Client: The target is a TetR/AcrR family transcriptional regulator from Acidimicrobiales: MAGEQALPSTGSASERACEPVQPDTHDSILQRARDLFARQGYRGTSIRQLTSGLGLTPAALYYHFTGKEDVLAGVLAPMERDGETIIARMAQLEPTPEALREVLDRYFDLLARDIVAFRLVADDVDVQQSAVGQRLRAQARDLFAWLTGSAPEVEDRIRAAAAVGTIRLSLEQSGVEPDAHRDAIIGRALQIMTD

The starting nanobody, numbered sequentially, is: QVQLVESGGGLVQPGGSLRLSCAASGFTLSNPFVNWYRQVPGQGLEWVTSIDDEGDTYYADSVKGRFTVSRDNPKSTVSLQMNSLKPEDTGVYYCMAYDDDNDDESHWGQGTQVTVSS

In silico complex, binder last:
């Protein structure tokens, strides 16, 4: 409810300034939460820490979110949407080399959009136990199932894990310009998948 | 062992009043931060009001001037006085408590139904 209809009205809107004009408060809380979760962990971040650096009271947070887990869901929502798009696309694809490349390109994009958010899901146990974390893990299982095919042998699972892991770790090491290295990274992942 | 119990809900005519109560126990601090939310039919949870550990109060615009939240520390209760009730105030009202020093989880009561209808 950004807004309230916080339509900017002219005039002496200062009497209403503590009100709906602040639709950006929701997004500011999410940005600060992303940064704090990454720096000190999900469990190590308090509601008061989320609000104090923004000049907000805890009540201002509770207007937008029902608690820390709801804030986490907001931080991870773009990744969840990207994952839903990948899953929907995979359902339309036959497992050809071109389809494999397309799926790995989309996975690259998901990671490159927000590697920090991805690390929260991958590495923070409390995030993994959250509702949104569990949904993201389900998306990861669907991706792996598509990559390995039906009735996979152990070697198929190893190849998929290595290919996916190569993309993640290479992006973590590539610095601030991940797109400049896309072809090299995806090329290595494709090589792993095809031996 | 944090426990919250809401009471005071019921059926009331438009323009009427109700007083909700939230009994809170099991917190490390004597004055936990307490929020009231409501679940209005056809909508998600909506924040209504808060009273913080220092006794300051905050209200959603839709209830400001009509609702008053207060704390009775000897009884470990938080009350919500609701005046000039409207059909739009119909919903299930939940209290939720938060202790900043033990900031792992929000603790919710079971909810109490408020119905504003002729």
């Amino acid at each position: 409810m950004a807004g309230e209809q916080a339509l900017p009205s002219t005039g002496s809107a200062s009497e209403r300034a503590c009100e709906p004009v602040q639709p950006d408060t929701h997004d500011s809380i999410l940005q600060r939460a992303r940064d704090l979760f990454a720096r000190q962990g999900y469990r190590g971040t308090s509601i008061r820490q989320l609000t104090s650096g923004l000049g907000l009271t805890p009540a201002a947070l509770y207007y937008h979110f029902t608690g820390k887990e709801d804030v986490l869901a907001g931080v991870l929502a773009p990744m969840e949407r990207d994952g839903e798009t990948i899953i929907a696309r995979m359902a339309q694809l036959e497992p050809t080399p071109e389809a494999l490349r397309e799926v790995l390109d989309r996975y690259f994009d998901l990671l490159a959009r927000d590697i920090v958010a991805f690390r929260l899901v991958a590495d923070d146990v409390d995030v993994q136990q959250s509702a949104v974390g569990q949904r993201l893990r389900a998306q990861a299982r669907d991706l792996f199932a598509w990559l390995t095919g039906s009735a996979p042998e152990v070697e198929d699972r190893i190849r998929a894990a290595a290919a996916v892991g190569t993309i993640r770790l290479s992006l973590e090491q590539s610095g601030v310009e991940p797109d400049a290295h896309r072809d090299a990274i995806i090329g290595r992942a494709l090589q792993i998948m095809t031996d | 062992q944090v426990q919250l119990v809401e009471s005071g809900g019921g059926l009331v005519q438009p323009g009427g009043s109700l007083r909700l109560s939230c009994a809170a126990s099991g917190f490390t601090l004597s004055n936990p931060f307490v929020n009231w939310y409501r679940q209005v039919p056809g909508q998600g949870l909506e924040w209504v009001t808060s009273i913080d550990d220092e006794g300051d109060t905050y209200y959603a615009d839709s209830v400001k001037g009509r609702f008053t939240v207060s704390r009775d520390n000897p009884k470990s209760t938080v009350s919500l006085q609701m005046n000039s009730l409207k059909p739009e105030d119909t919903g299930v009202y939940y209290c939720m408590a938060y202790d900043d020093d033990n900031d792992d989880e929000s603790h919710w009561g079971q909810g109490t139904q408020v119905t504003v209808s002729s």

Consultant: All structures here, and all gains or losses in binding, are computed rather than measured.

Client: The binder's N35, in CDR1, rests against target Y62. Does N35Y reduce predicted affinity?

Consultant: Yes, it seems to fall sharply. The binder docks differently, with Y35 against target G55, L56 and T57, hydrogen-bonding to L56's backbone. The ring probably cannot fit where asparagine sits.

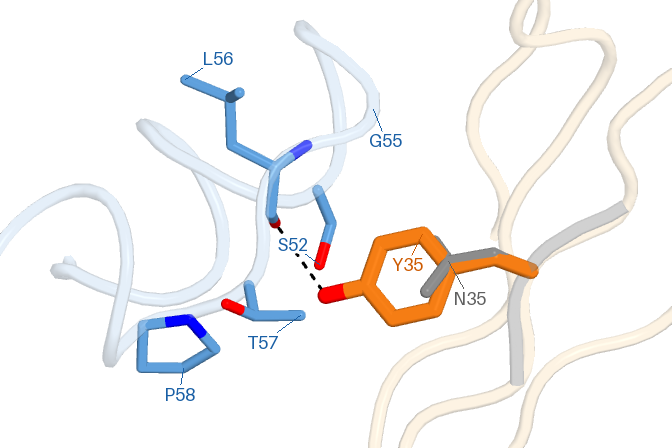
N35Y near target G55, L56 and T57, with the old side chain gray, the new orange and target residues blue. Here and below, any dashes link polar atoms that lie close in one sampled model; the text goes by what most predictions agree on, which may be fewer bonds.

Client: Binder P32 has no steady target contact, while D100 in CDR3 forms a salt bridge with target R48. Would P32L with D100E help or hurt?

Consultant: Help, by prediction, so both carry forward. E100 keeps the bridge and also packs against R48, L32 makes no steady contact, and binder D104 pairs with target K68. Glutamate's reach may matter, but neither edit is isolated.

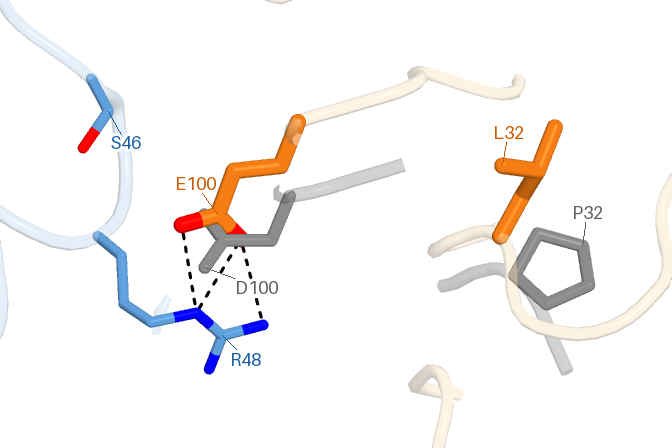
D100E and P32L, with target S46 and R48.

Client: Binder Y98 lies against target I47 and Y62. Your verdict on Y98D: tighter, looser or the same?

Consultant: Predicted tighter, and it joins the best design so far. D98 hydrogen-bonds to Y62. Binder E100 gains backbone-to-backbone hydrogen bonds with target I47 and R48 and reaches P58, although D104 loses its K68 bridge. Removing the ring likely lets CDR3 settle closer.

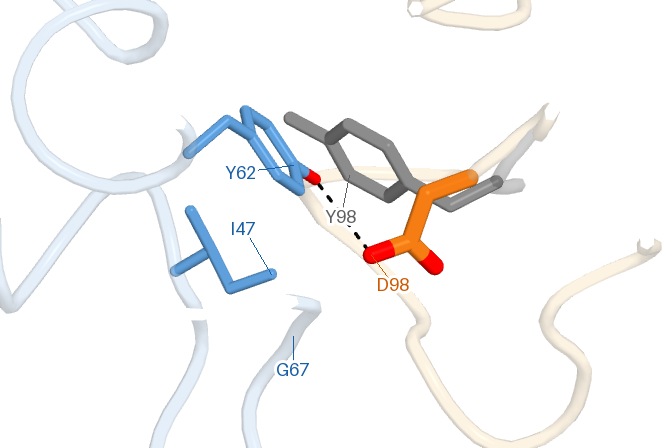
Y98D beside target I47, Y62 and G67.

Client: Binder M96 contacts target Y62, and binder D104 now bridges to target R43. Would M96I with D104N bind less well than the best design so far?

Consultant: Yes, less well in the model. I96 meets target T66 instead, and N104 trades the salt bridge for hydrogen bonds to K68 and R43's backbone. Either the lost Y62 contact or the lost charge could be responsible.

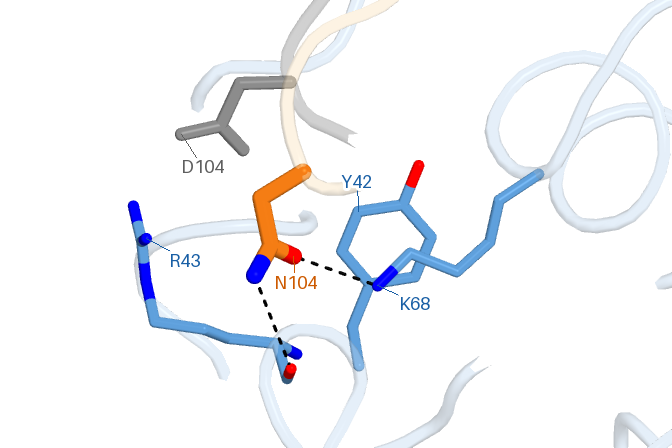
D104N near target Y42, R43 and K68.

Client: Binder D103 leans on target K68. Is binding preserved with D103G?

Consultant: Yes, essentially preserved in the prediction, though the edit is not adopted. G103 only grazes target I47 and K68, but binder N102 and D104 pick up K68, perhaps compensating.

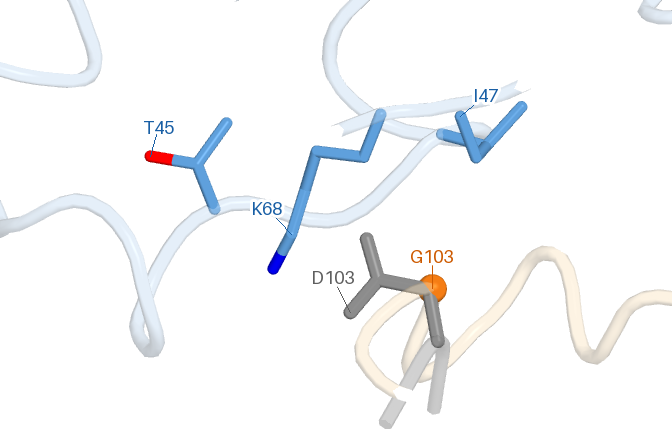
D103G with target T45, I47 and K68.

Client: Binder N102 has no lasting target contact. How would binding shift with N102D?

Consultant: It is not expected to shift, so N102 stays. The aspartate also finds no steady partner, which probably leaves its charge little to contribute.

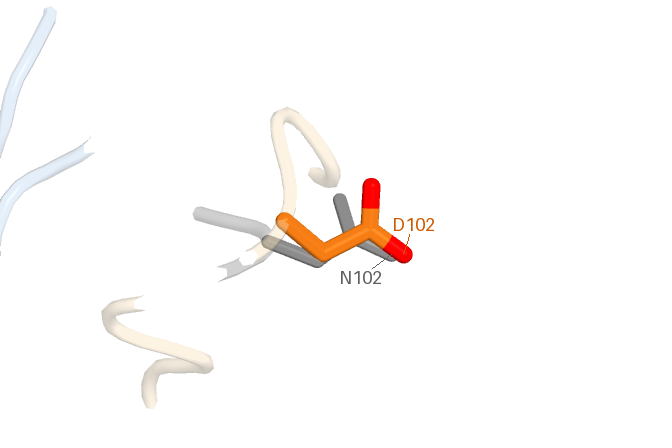
N102D, with no target residue close enough to draw.

Client: Binder N31, in CDR1, likewise lacks a steady contact. Does N31T reduce affinity?

Consultant: No, predicted affinity seems steady, and N31 remains. Threonine does not engage the target either, so this position appears peripheral.

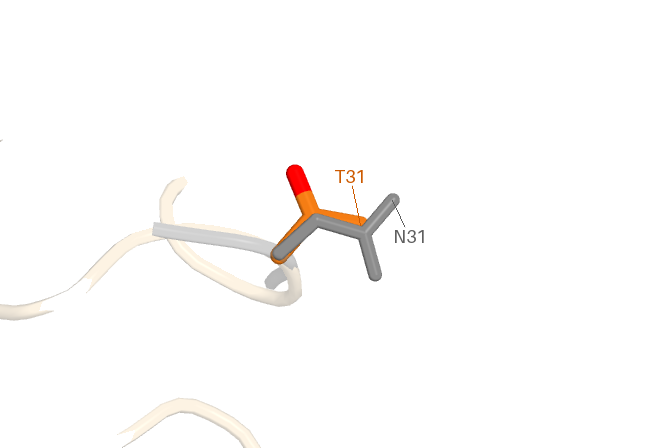
N31T, with no target residue near enough to show.

Client: Binder D98 touches and hydrogen-bonds to target Y62. Would D98F help or hurt?

Consultant: Hurt badly, the model suggests. F98 packs against target I47 and Y62 without that hydrogen bond. Binder E100 loses its backbone bond to R48 and its P58 contact, and D101 stops packing on R48. Like tyrosine, this ring seems to keep the loop from seating.

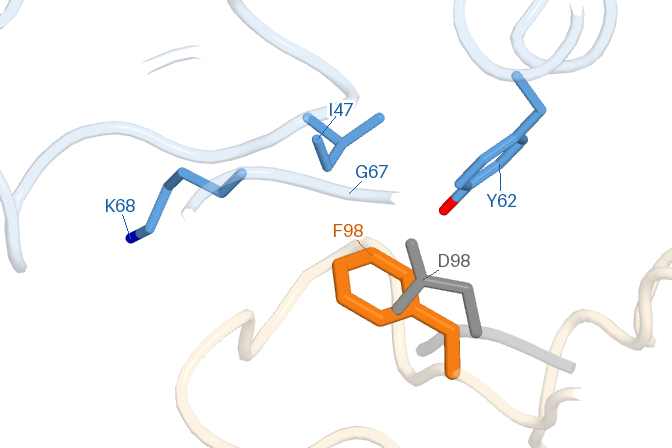
D98F among target I47, Y62, G67 and K68.

Client: Binder N35 sits against target Y62, and D103 against target K68. Is N35M with D103L tighter, looser or the same?

Consultant: Predicted far looser, with no reliable docking to inspect. Since position 103 tolerates glycine and 35 fares poorly with tyrosine, I suspect methionine, but leucine could also interfere.

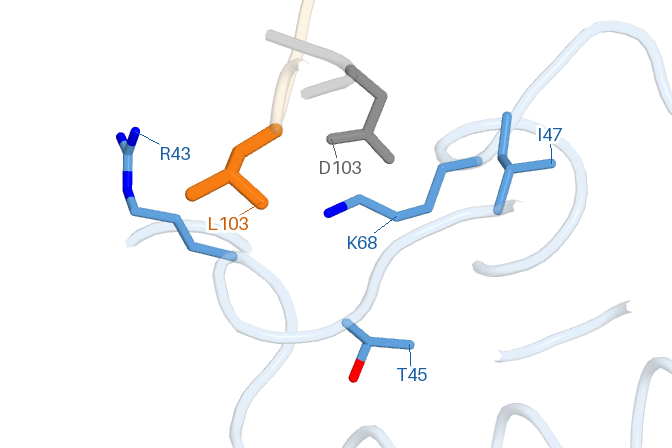
D103L laid onto the earlier pose, near target R43, I47 and K68.

Client: Binder F33 covers target P58, A59 and Y62. Would F33I bind less well than the best design so far?

Consultant: No, it is predicted to bind better, and it carries forward. I33 holds P58 and Y62 while releasing A59. Binder M96 gains target T66, and D103 meets R43 as D104 loses its bridge there. A smaller hydrophobic side chain may fit this helical surface more snugly.

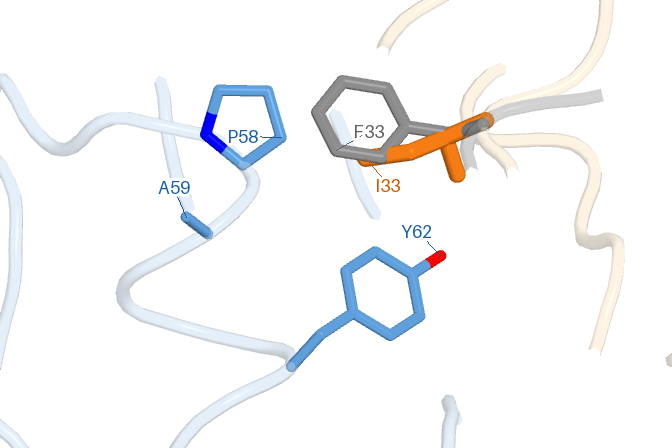
F33I against target P58, A59 and Y62.

Client: In CDR2, binder S50 brushes target A59 and Y62, and D52 just reaches target P58. Is binding preserved with S50K and D52T?

Consultant: No, predicted binding is greatly reduced, and no convincing complex emerges. Lysine may be too long for serine's space, though D52T's share is unknown.

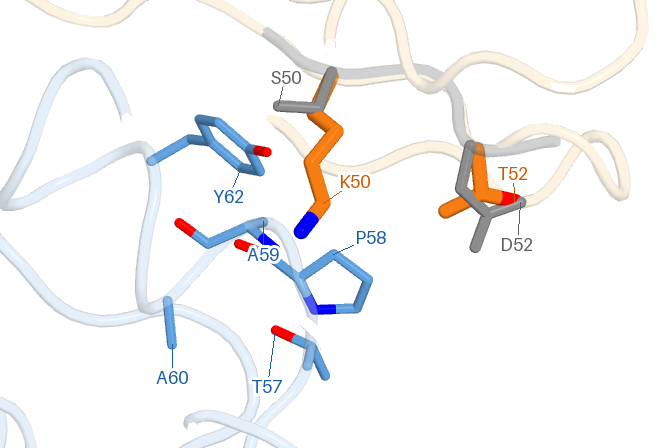
S50K and D52T laid onto the earlier pose, near target P58, A59 and Y62.

Client: Binder N35 and D98 both contact target Y62, D98 with a hydrogen bond. How would binding shift with N35W and D98W?

Consultant: It would likely weaken greatly, as the model finds no dependable placement. Rings fare poorly at each position separately, so crowding around Y62 is plausible.

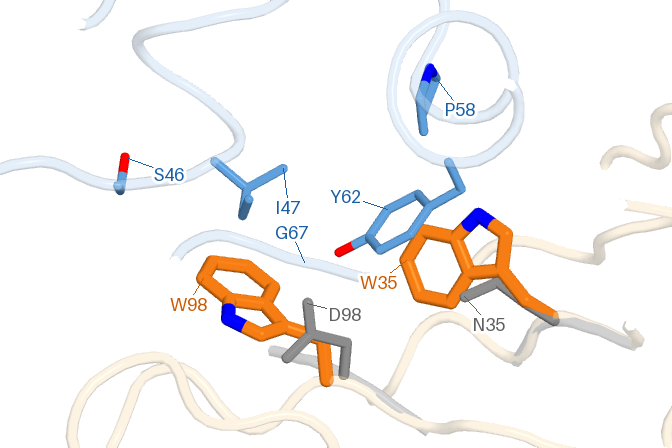
N35W and D98W laid onto the earlier pose, near target I47, P58 and Y62.

Client: Binder S50 lightly touches target A59 and Y62, while binder Y59 has no steady contact. Does S50R with Y59F reduce affinity?

Consultant: Yes, computed affinity drops steeply, and the docking is uncertain. Arginine at the interface seems the likelier cause, but this pair cannot establish that.

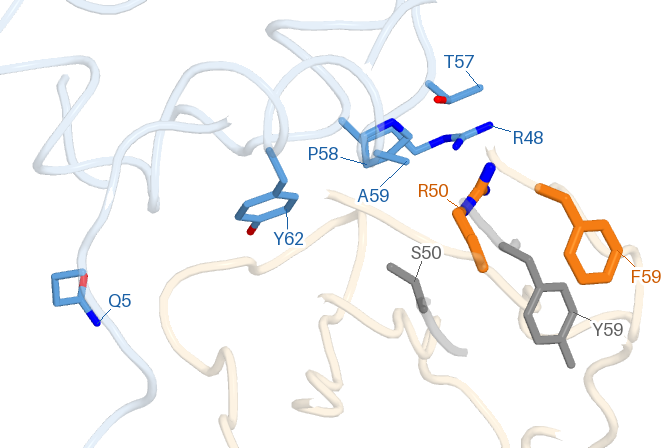
S50R and Y59F, with target R48, P58, A59 and Y62.

Client: Would S50R alone, replacing that light contact with target A59 and Y62, help or hurt?

Consultant: It is predicted to hurt greatly, again without a trustworthy pose. Arginine therefore suffices for the loss, suggesting that position 50 cannot accommodate a long, positive side chain.

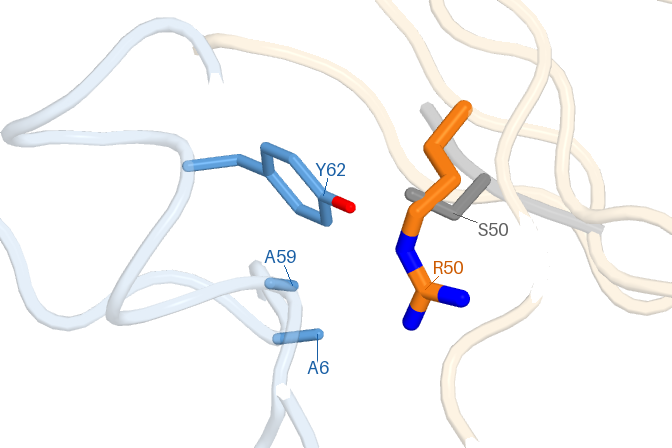
S50R with target A6, A59 and Y62.

Client: Binder E100 packs against target I47, R48 and P58, with backbone bonds to I47 and R48 and a salt bridge to R48. What is your verdict on E100L?

Consultant: The same, by prediction, so E100 stays. Leucine loses the bridge but keeps the backbone bonds and packing, adding target Y62, while binder I33 loses P58. Backbone placement and packing may matter more here than charge.

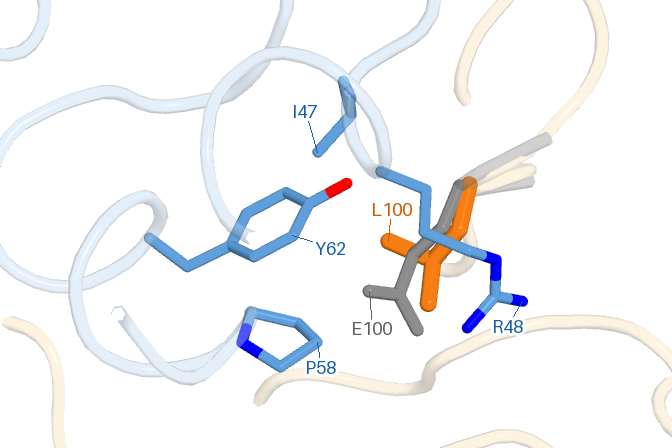
E100L among target I47, R48, P58 and Y62.

Client: Binder D53 and D101 both form salt bridges with target R48. Would D53E with D101V bind less well than the best design so far?

Consultant: No, about as well in the model, and neither is kept. E53 retains its bridge, V101 simply packs against R48, and binder E100 loses its packing there. With other acids nearby, D101's charge may be dispensable.

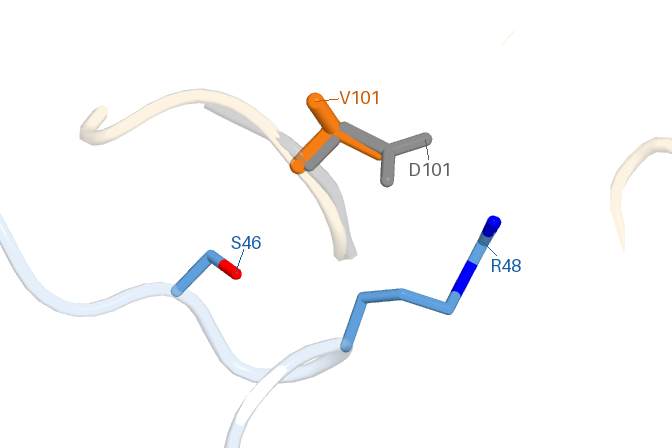
D101V beside target S46 and R48.

Client: Binder S106 skims target T66. Is binding preserved with S106N?

Consultant: No, the prediction is weaker, so serine stays. N106 hydrogen-bonds to T66's backbone, but the pose moves and binder E100 loses its backbone-to-backbone bonds with target I47 and R48, despite a different bond to I47. That trade probably costs more than it gains.

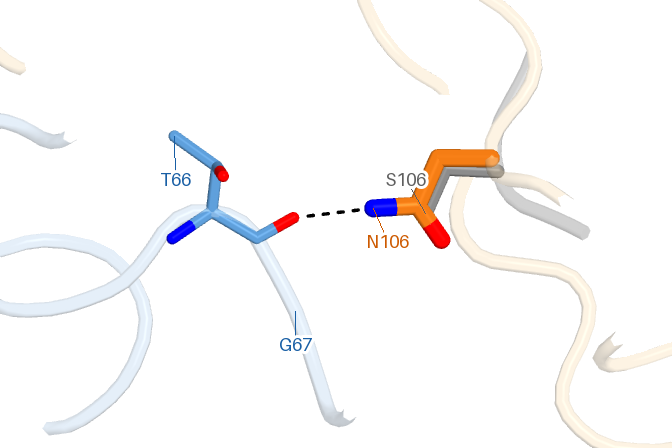
S106N near target T66 and G67.

Client: Which design is best overall?

Consultant: The one carrying P32L, F33I, Y98D and D100E, predicted to bind far better than the start: QVQLVESGGGLVQPGGSLRLSCAASGFTLSNLIVNWYRQVPGQGLEWVTSIDDEGDTYYADSVKGRFTVSRDNPKSTVSLQMNSLKPEDTGVYYCMADDEDNDDESHWGQGTQVTVSS

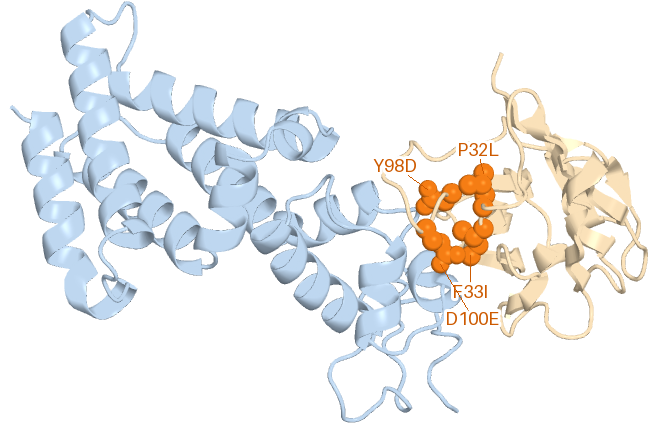
The final complex, with target pale blue, binder pale orange and changed side chains as orange spheres.

Client: What does this target want from a binder?

Consultant: The predictions favor compact side chains around target Y62: on the binder, isoleucine at 33, asparagine at 35, serine at 50 and a hydrogen-bonding aspartate at 98, alongside M96. Binder Y37, W47, Y58 and W108 supply aromatic contacts along the target's T57 to T66 stretch, with Y37 bonding to its backbone, though none is varied here.

They also favor seating the backbone of binder 100 against target I47 and R48, with either glutamate or leucine. Binder D53, E100 and D101 pair with target R48, and D103 with R43 and K68, although individual CDR3 charges appear replaceable.

The models argue against rings at binder 35 or 98, long positive side chains at 50, and new hydrogen bonds gained by unseating CDR3.